Engineer: A lone aromatic residue, a phenylalanine on a strand, stands out in this site on the molybdopterin synthase sulfur carrier subunit from a Rhodospirillaceae bacterium.

The target's sequence is: MIKPKVRVVLANSLSRQYTGGKTDFEIEATRVRDILKALQGMFPGIREHLEEETAVSIDGMIYDDAYLQEVTASAEVFFIPKLDAG

The starting minibinder is: SALARAERRLRRAGRNFDKFAEGSDLMSPETRRKIHLQYEEKFDEILREGGVDTSEIPHSEEEFAALADDPEALARAIREHRRKAEALVRAAQ

Structure prediction before any mutation:
């Protein structure tokens, strides 16, 4: 099965801490979990931070628990601060 | 109190919006518009859960659509909505 390529964008603070400043990625994925796995493989430690401190926007729709959410070809996925961080 | 909790949540959500806004210029206009609408609704939700009537704070999906290409203008609109929400919480205390 050919996985779609999705655009993944990290918040500036995450990019400064984990990626050396790179914010935009193109990742083959069918679900958000594939994105998390790919990012963790590239940047050890980032997955726990993403899961604990960010929400996921998929084409503008925000999900607090996005692990199994499907993504489509050319989807725009942002990891943003949680809306109501408590 | 419920009002004190609402005020803390509103301040926290506002700080999170400010962090989000720093990167919003990287988004497509449609993504930007949708996220801004969700922040506006989150502020209203916080007020309602705190027992504060939100009917006096205007909304405009049409305004956000018109501003979608202008991240600074969208951020200003949301911050104005936040200021009105904060004023209502303070008045209720």
């Amino acid at each position: 099965m050919i996985k779609p390529k999705v655009r993944v964008v990290l918040a500036n603070s995450l990019s400064r801490q984990y990626t050396g400043g790179k914010t935009d990625f193109e990742i083959e994925a069918t679900r958000v979990r594939d994105i998390l796995k790919a990012l963790q493989g590239m940047f050890p430690g980032i997955r726990e931070h993403l899961e604990e401190e960010t929400a996921v926007s998929i084409d503008g729709m925000i999900y607090d628990d996005a692990y199994l959410q499907e993504v489509t070809a050319s989807a725009e996925v942002f990891f943003i601060p949680k809306l109501d961080a408590g | 109190s419920a009002l004190a909790r609402a005020e803390r949540r509103l301040r926290r959500a506002g700080r999170n919006f400010d962090k989000f806004a720093e990167g919003s210029d990287l988004m497509s206009p449609e993504t930007r518009r949708k996220i801004h609408l969700q922040y506006e609704e989150k502020f209203d939700e916080i007020l309602r859960e705190g027992g504060v009537d939100t009917s006096e704070i205007p909304h405009s999906e049409e305004e956000f659509a018109a501003l979608a290409d202008d991240p600074e203008a969208l951020a200003r609109a949301i911050r104005e909505h936040r200021r009105k929400a904060e004023a209502l919480v303070r008045a209720a205390q």

How do they fit together?

Analyst: The structures and binding effects here are all model predictions, not experimental results. That phenylalanine is the target's Phe78, and it meets a loop between the binder's first two helices. Helix 1 follows the target's tail, from Ile80 to Gly86, while helix 2 covers its Ser57 to Ile62 stretch and also reaches the tail.

Engineer: What do Lys19Glu and Gly23Ile do in the binder's helix 1?

Analyst: Predicted affinity rises, and this variant becomes the working design. Lys19 only grazed the target's Pro81, whereas Glu19 rests against Ala11 and Pro81 and hydrogen bonds to Ser13, including its backbone. Ile23 reaches target Phe78, where glycine had no steady contact. The binder's Glu22 also gains a hydrogen bond to target Asn12, although its Thr31 leaves Phe78 for Asp59 and its Lys34 loses a bond to Asp59. Either mutation could be responsible for the gain.

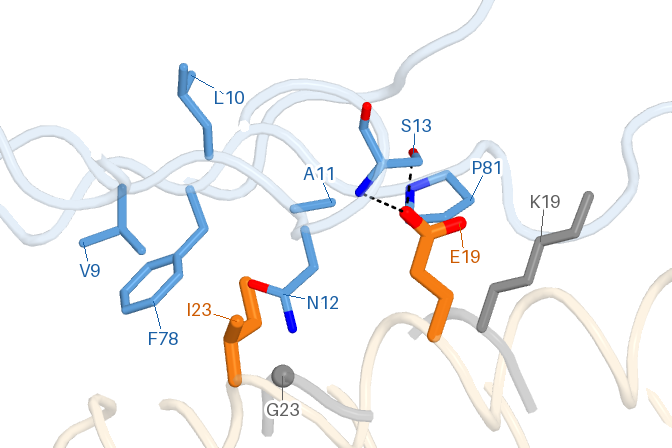
Lys19Glu and Gly23Ile, with old side chains in gray, new ones in orange and target residues, including Ala11, Ser13, Phe78 and Pro81, in blue. These views use one predicted model apiece and draw its polar contacts as dashes; a bond that most other predictions lack is treated as absent in the text.

Engineer: How about Leu26Trp in the loop, with Lys42Met in helix 2?

Analyst: The pair underperforms in silico. Trp26 spreads over the target's Arg7, Val9, Asp24 and Phe78, but loses leucine's backbone hydrogen bond to Arg7, and binder Ile23 shifts from Phe78 to Ala11. Met42 still touches target Leu83 and Asp84, without a positive charge to complement the aspartate. Either change may outweigh the broader contact.

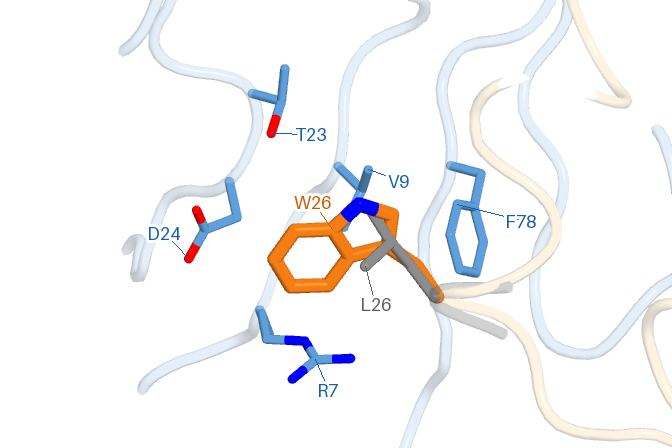
Leu26Trp beside target Arg7, Val9, Asp24 and Phe78.

Engineer: And Ile78Leu, in the binder's helix 4?

Analyst: Predicted affinity is higher, so Leu78 joins the working design. Neither side chain has steady contact with the target, and the only interface change is that binder Thr31 leaves target Asp59. The contacts don't explain the gain. Leucine generally suits helices better than isoleucine, so it may support the binder's fold.

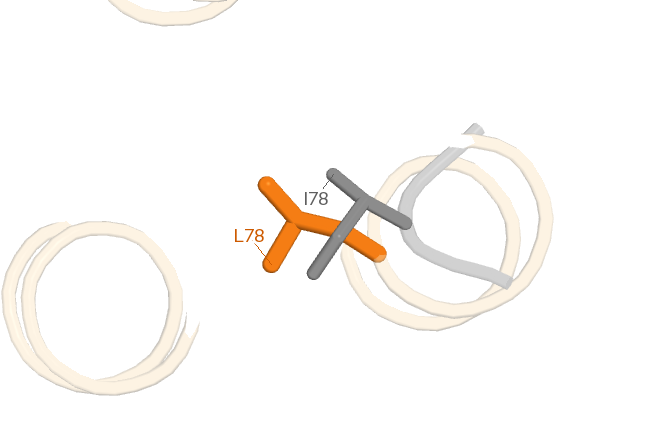
Ile78Leu, with no target residue close enough to be drawn.

Engineer: What happens with Ala13Pro and Glu19Arg, both in helix 1?

Analyst: Predicted affinity falls sharply. Arg19 keeps a hydrogen bond to target Ser13, but loses the one to its backbone, along with the contacts to Ala11 and Pro81. Pro13 sits closer against target Leu83 than alanine did, yet proline lacks the backbone NH that a helix needs. A distorted helix and the loss of glutamate are both plausible causes.

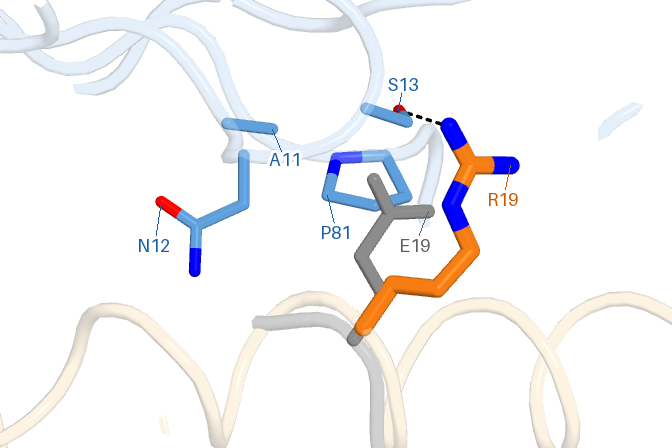
Glu19Arg near target Ala11, Ser13 and Pro81.

Engineer: What about Glu19Val, paired with Tyr39Arg in helix 2?

Analyst: This combination is predicted to be strongly deleterious. Val19 still touches target Pro81, but it leaves Ala11, and its nonpolar side chain cannot hydrogen bond to Ser13. Arg39 hardly reaches target Leu83, where tyrosine offered a broad hydrophobic face. With both positions losing contacts, the cost can't be assigned to one.

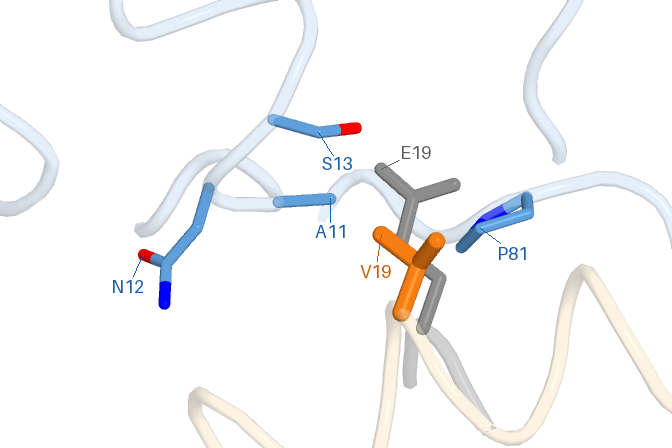
Glu19Val near target Ala11, Ser13 and Pro81.

Engineer: How does Leu26Lys fare by itself?

Analyst: It is predicted to be neutral, so the working design keeps leucine. Lys26 preserves the backbone bond to target Arg7 and the contact with Phe78, and adds a hydrogen bond to Thr23 and a salt bridge to Asp24. Exposed polar pairs compete with water, which may be why they bring no net gain.

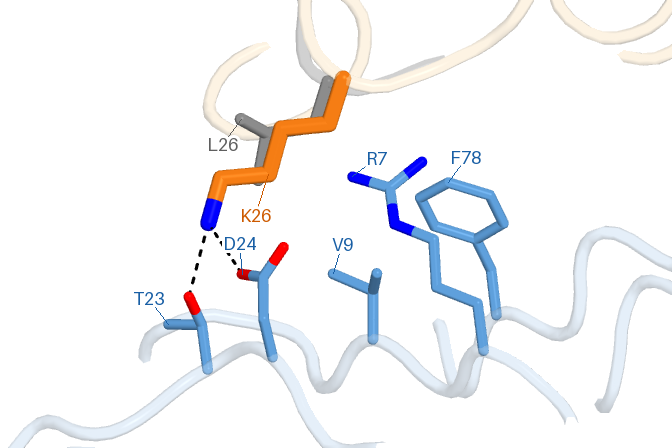
Leu26Lys among target Arg7, Thr23, Asp24 and Phe78.

Engineer: And Leu26Ile, together with Lys34Arg in helix 2?

Analyst: Predicted affinity is essentially unchanged, and neither is kept. Ile26 holds the backbone bond to target Arg7 while trading Phe78 for Val9. Arg34 stays against target Gly60 and adds a hydrogen bond to the Asp59 backbone. Both positions seem to tolerate similar chemistry, though opposing effects could be canceling.

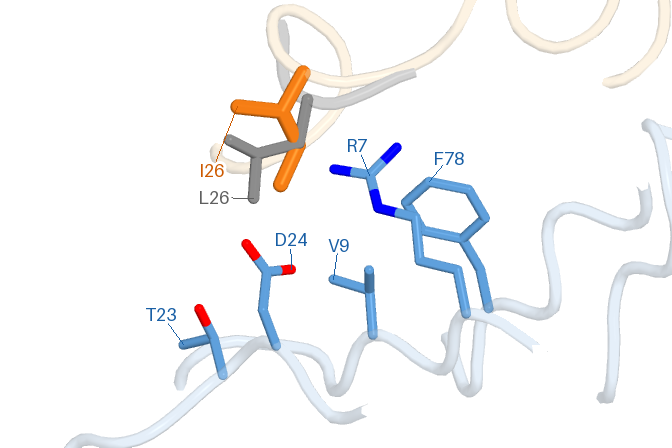
Leu26Ile beside target Arg7, Val9 and Phe78.

Engineer: What comes of Arg9Tyr in helix 1 with Ile35Tyr in helix 2?

Analyst: The variant underperforms badly in silico. The complex has no reliable predicted arrangement, so the new contacts are unknown. Arg9 formed a salt bridge with target Asp84, which tyrosine cannot replace. Ile35 lay against target Gly60 and Ile62, where a large ring might not fit.

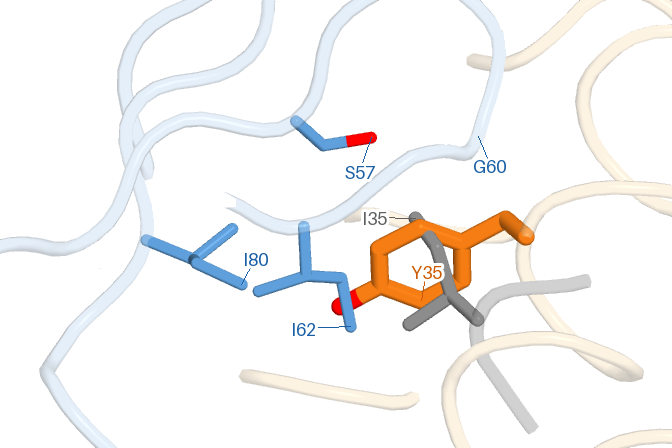
Ile35Tyr near target Ser57, Gly60, Ile62 and Ile80.

Engineer: How about Arg9Lys, with Gln38Met in helix 2?

Analyst: Predicted affinity is much lower. Lys9 keeps the charge, but touches target Gly86 instead of pairing with Asp84. Met38 remains against target Ile62 while losing glutamine's hydrogen bonds to the Gly60 and Ile62 backbone. Arginine's reach and glutamine's amide may each matter in ways that similar charge or size cannot supply.

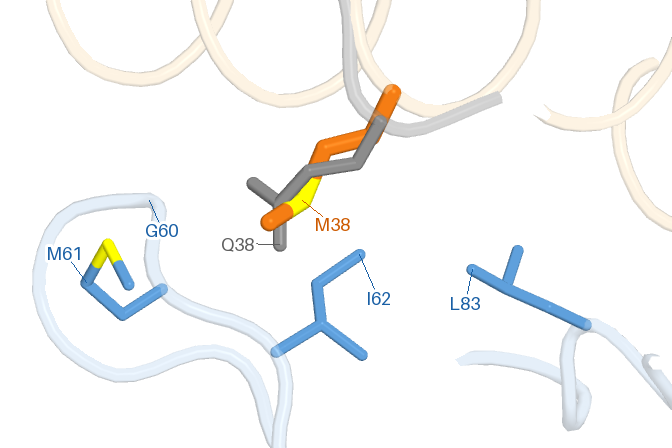
Gln38Met beside target Gly60, Met61 and Ile62.

Engineer: What does Ile23Leu do in helix 1?

Analyst: Predicted affinity holds about level, and isoleucine stays. Leu23 keeps the contact with target Phe78 and adds one with Ala11. Either branched hydrophobic side chain appears able to cover this patch.

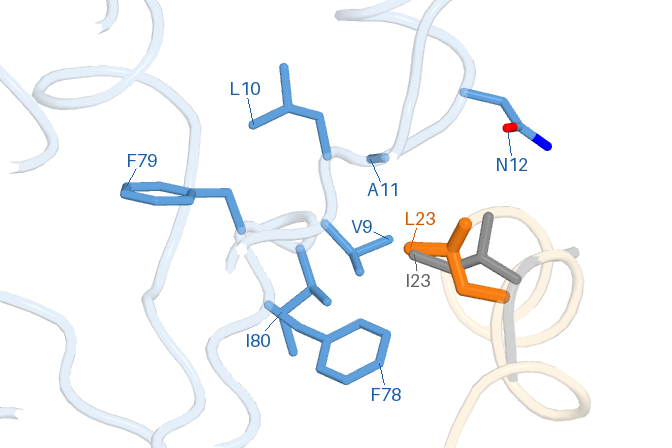
Ile23Leu near target Val9, Ala11, Phe78 and Ile80.

Engineer: And Lys34Asn with Tyr39Lys, both in helix 2?

Analyst: Together they are predicted to weaken binding greatly. Asn34 stays at target Gly60 and gains a bond to the Asp59 backbone, but Lys39 gives up tyrosine's hold on Leu83. The binder's Glu19, Thr31 and Ile35 also lose contacts with the target's Ser13 backbone, Gly60 and Ile62, respectively. This echoes the variant containing Tyr39Arg and suggests the ring matters, though neither variant isolates it.

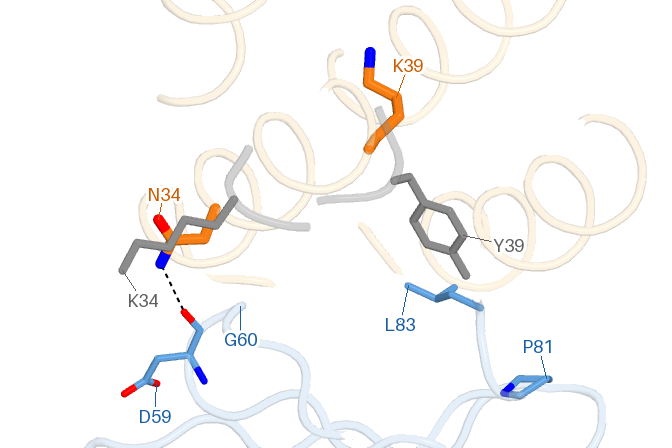
Lys34Asn and Tyr39Lys near target Asp59, Gly60, Pro81 and Leu83.

Engineer: What about Leu26Lys combined with Met27Pro in the loop?

Analyst: This variant outperforms the working design in silico and replaces it. Lys26 keeps the backbone bond to target Arg7, lies along Val9, Asp24 and Phe78, and forms a salt bridge with Asp24. Pro27 touches Phe78, as methionine did. In helix 2, Thr31 now meets target Asp59, Ile35 meets Ser57, and Tyr39 bonds to the Pro81 backbone. Since Leu26Lys alone was predicted to be neutral, the gain probably comes from proline or the pairing, perhaps through a stiffer loop.

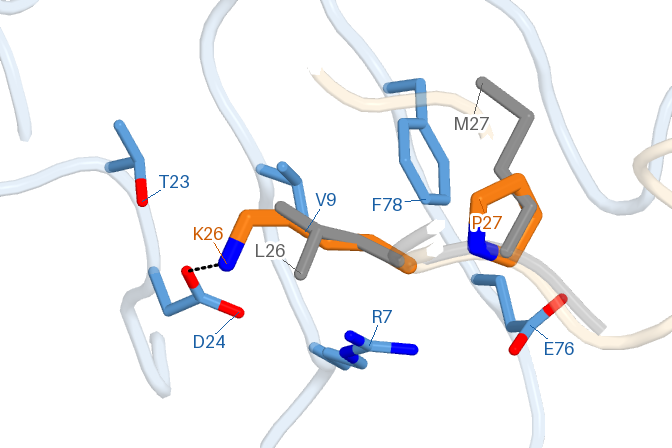
Leu26Lys and Met27Pro beside target Arg7, Val9, Asp24 and Phe78.

Engineer: How does Arg12Trp in helix 1 fare with Gln38Phe?

Analyst: Predicted affinity falls steeply. Trp12 touches target Ala85, just as arginine did. Phe38 contacts target Ile62 and Leu83, but cannot make glutamine's hydrogen bonds. Binder Thr31 and Ile35 both leave target Gly60, and Ile35 also leaves Ile62. The ring at position 38 may be unseating helix 2, though tryptophan could contribute too.

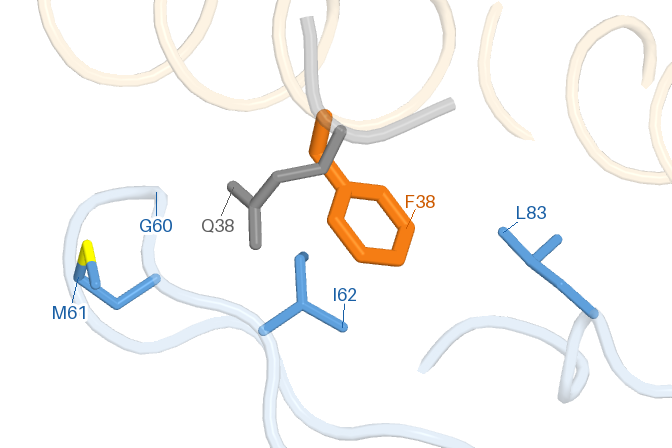
Gln38Phe near target Gly60, Ile62 and Leu83.

Engineer: And Phe20Asp in helix 1, with Lys42Arg?

Analyst: The pair is predicted to be severely deleterious, and no dependable binding arrangement emerges. Phe20 rested on target Ile80, and Lys42 on Leu83 and Asp84. Putting a charge against hydrophobic Ile80 seems a likelier cause than exchanging two basic residues, but that is an inference from chemistry.

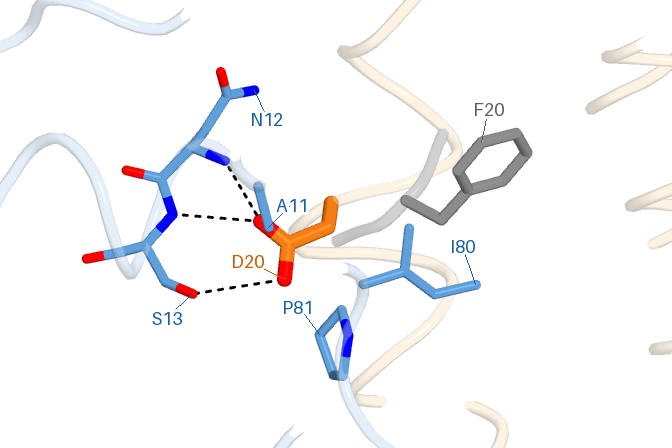
Phe20Asp near target Ala11, Ser13, Ile80 and Pro81.

Engineer: What happens when Arg9Lys comes with Ile35Phe?

Analyst: Predicted affinity is far lower. Lys9 again loses the salt bridge to target Asp84 and only brushes Gly86. Phe35 keeps target Ser57 and Ile62, but trades Gly60 for Phe78. The binder also loses the contacts of Phe20 with Ile80, Tyr39 with Pro81 and Lys42 with Asp84. A bulky ring may wedge the partners apart, though the missing salt bridge could also loosen the tail.

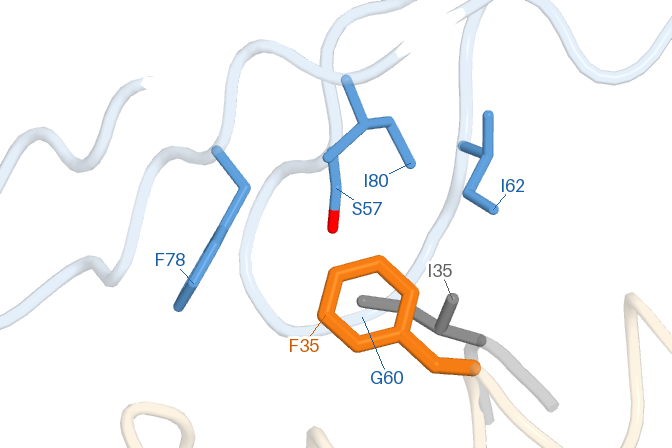
Ile35Phe among target Ser57, Gly60, Ile62 and Phe78.

Engineer: How about Ser28Asn in the loop, with Lys34His?

Analyst: They are predicted to weaken binding, so the working design stands. Asn28 keeps both the backbone and side-chain hydrogen bonds to target Glu76 and fits more closely against it. His34 stays at target Gly60, while binder Ile35 loses contact there. These small shifts don't clearly explain the result.

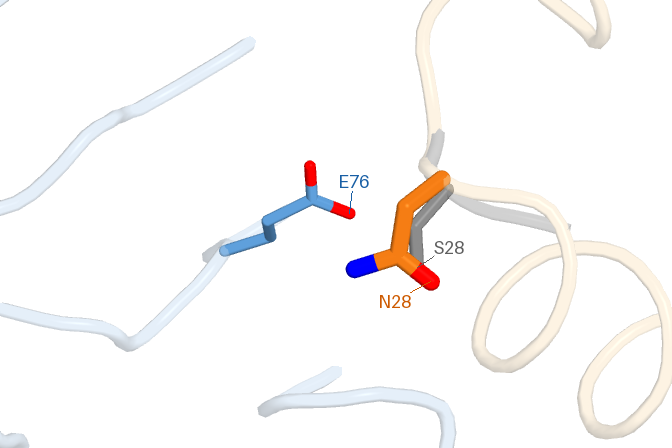
Ser28Asn beside target Glu76.

Engineer: Which design comes out best overall?

Analyst: The one carrying Lys19Glu, Gly23Ile, Leu26Lys, Met27Pro and Ile78Leu. Its predicted affinity is far higher than the starting design's, and its interface is modeled with confidence.

Its sequence is: SALARAERRLRRAGRNFDEFAEISDKPSPETRRKIHLQYEEKFDEILREGGVDTSEIPHSEEEFAALADDPEALARALREHRRKAEALVRAAQ

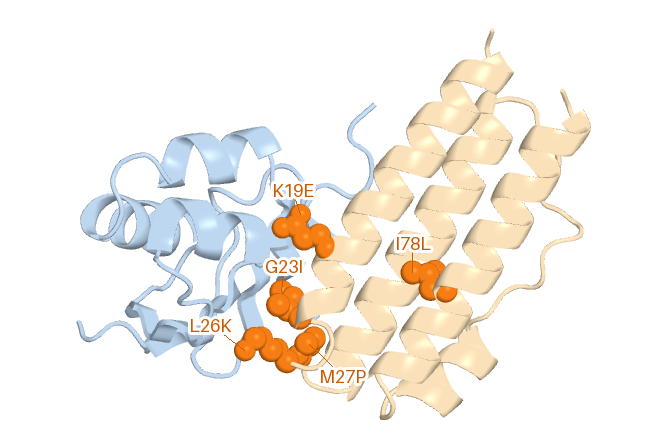
The whole final complex, with the target in pale blue, the binder in pale orange and side chains that differ from the start as orange spheres.

Engineer: So what does this target want from a binder?

Analyst: In helix 1, the predictions favor Arg9 to pair with target Asp84, Glu19 to hydrogen bond with Ser13, hydrophobic Phe20 against Ile80, and isoleucine or leucine at position 23 against Phe78. In the loop, they favor Lys26 with Pro27 beside target Phe78, keeping the backbone bond to Arg7 and Ser28's bonds to Glu76. In helix 2, they favor compact Ile35 against target Gly60 and Ile62, the Gln38 amide for that stretch's backbone, and the Tyr39 ring on Leu83. Away from the interface, they prefer leucine at binder position 78.

They argue against proline within helix 1, aromatic rings at binder positions 26, 35 and 38, charges at 20 and 39, and replacing Arg9 or Glu19. Those warnings come from paired mutations, so each is provisional. Added contacts alone often bring no predicted gain, and the favored designs preserve both the polar anchors and the close hydrophobic fit.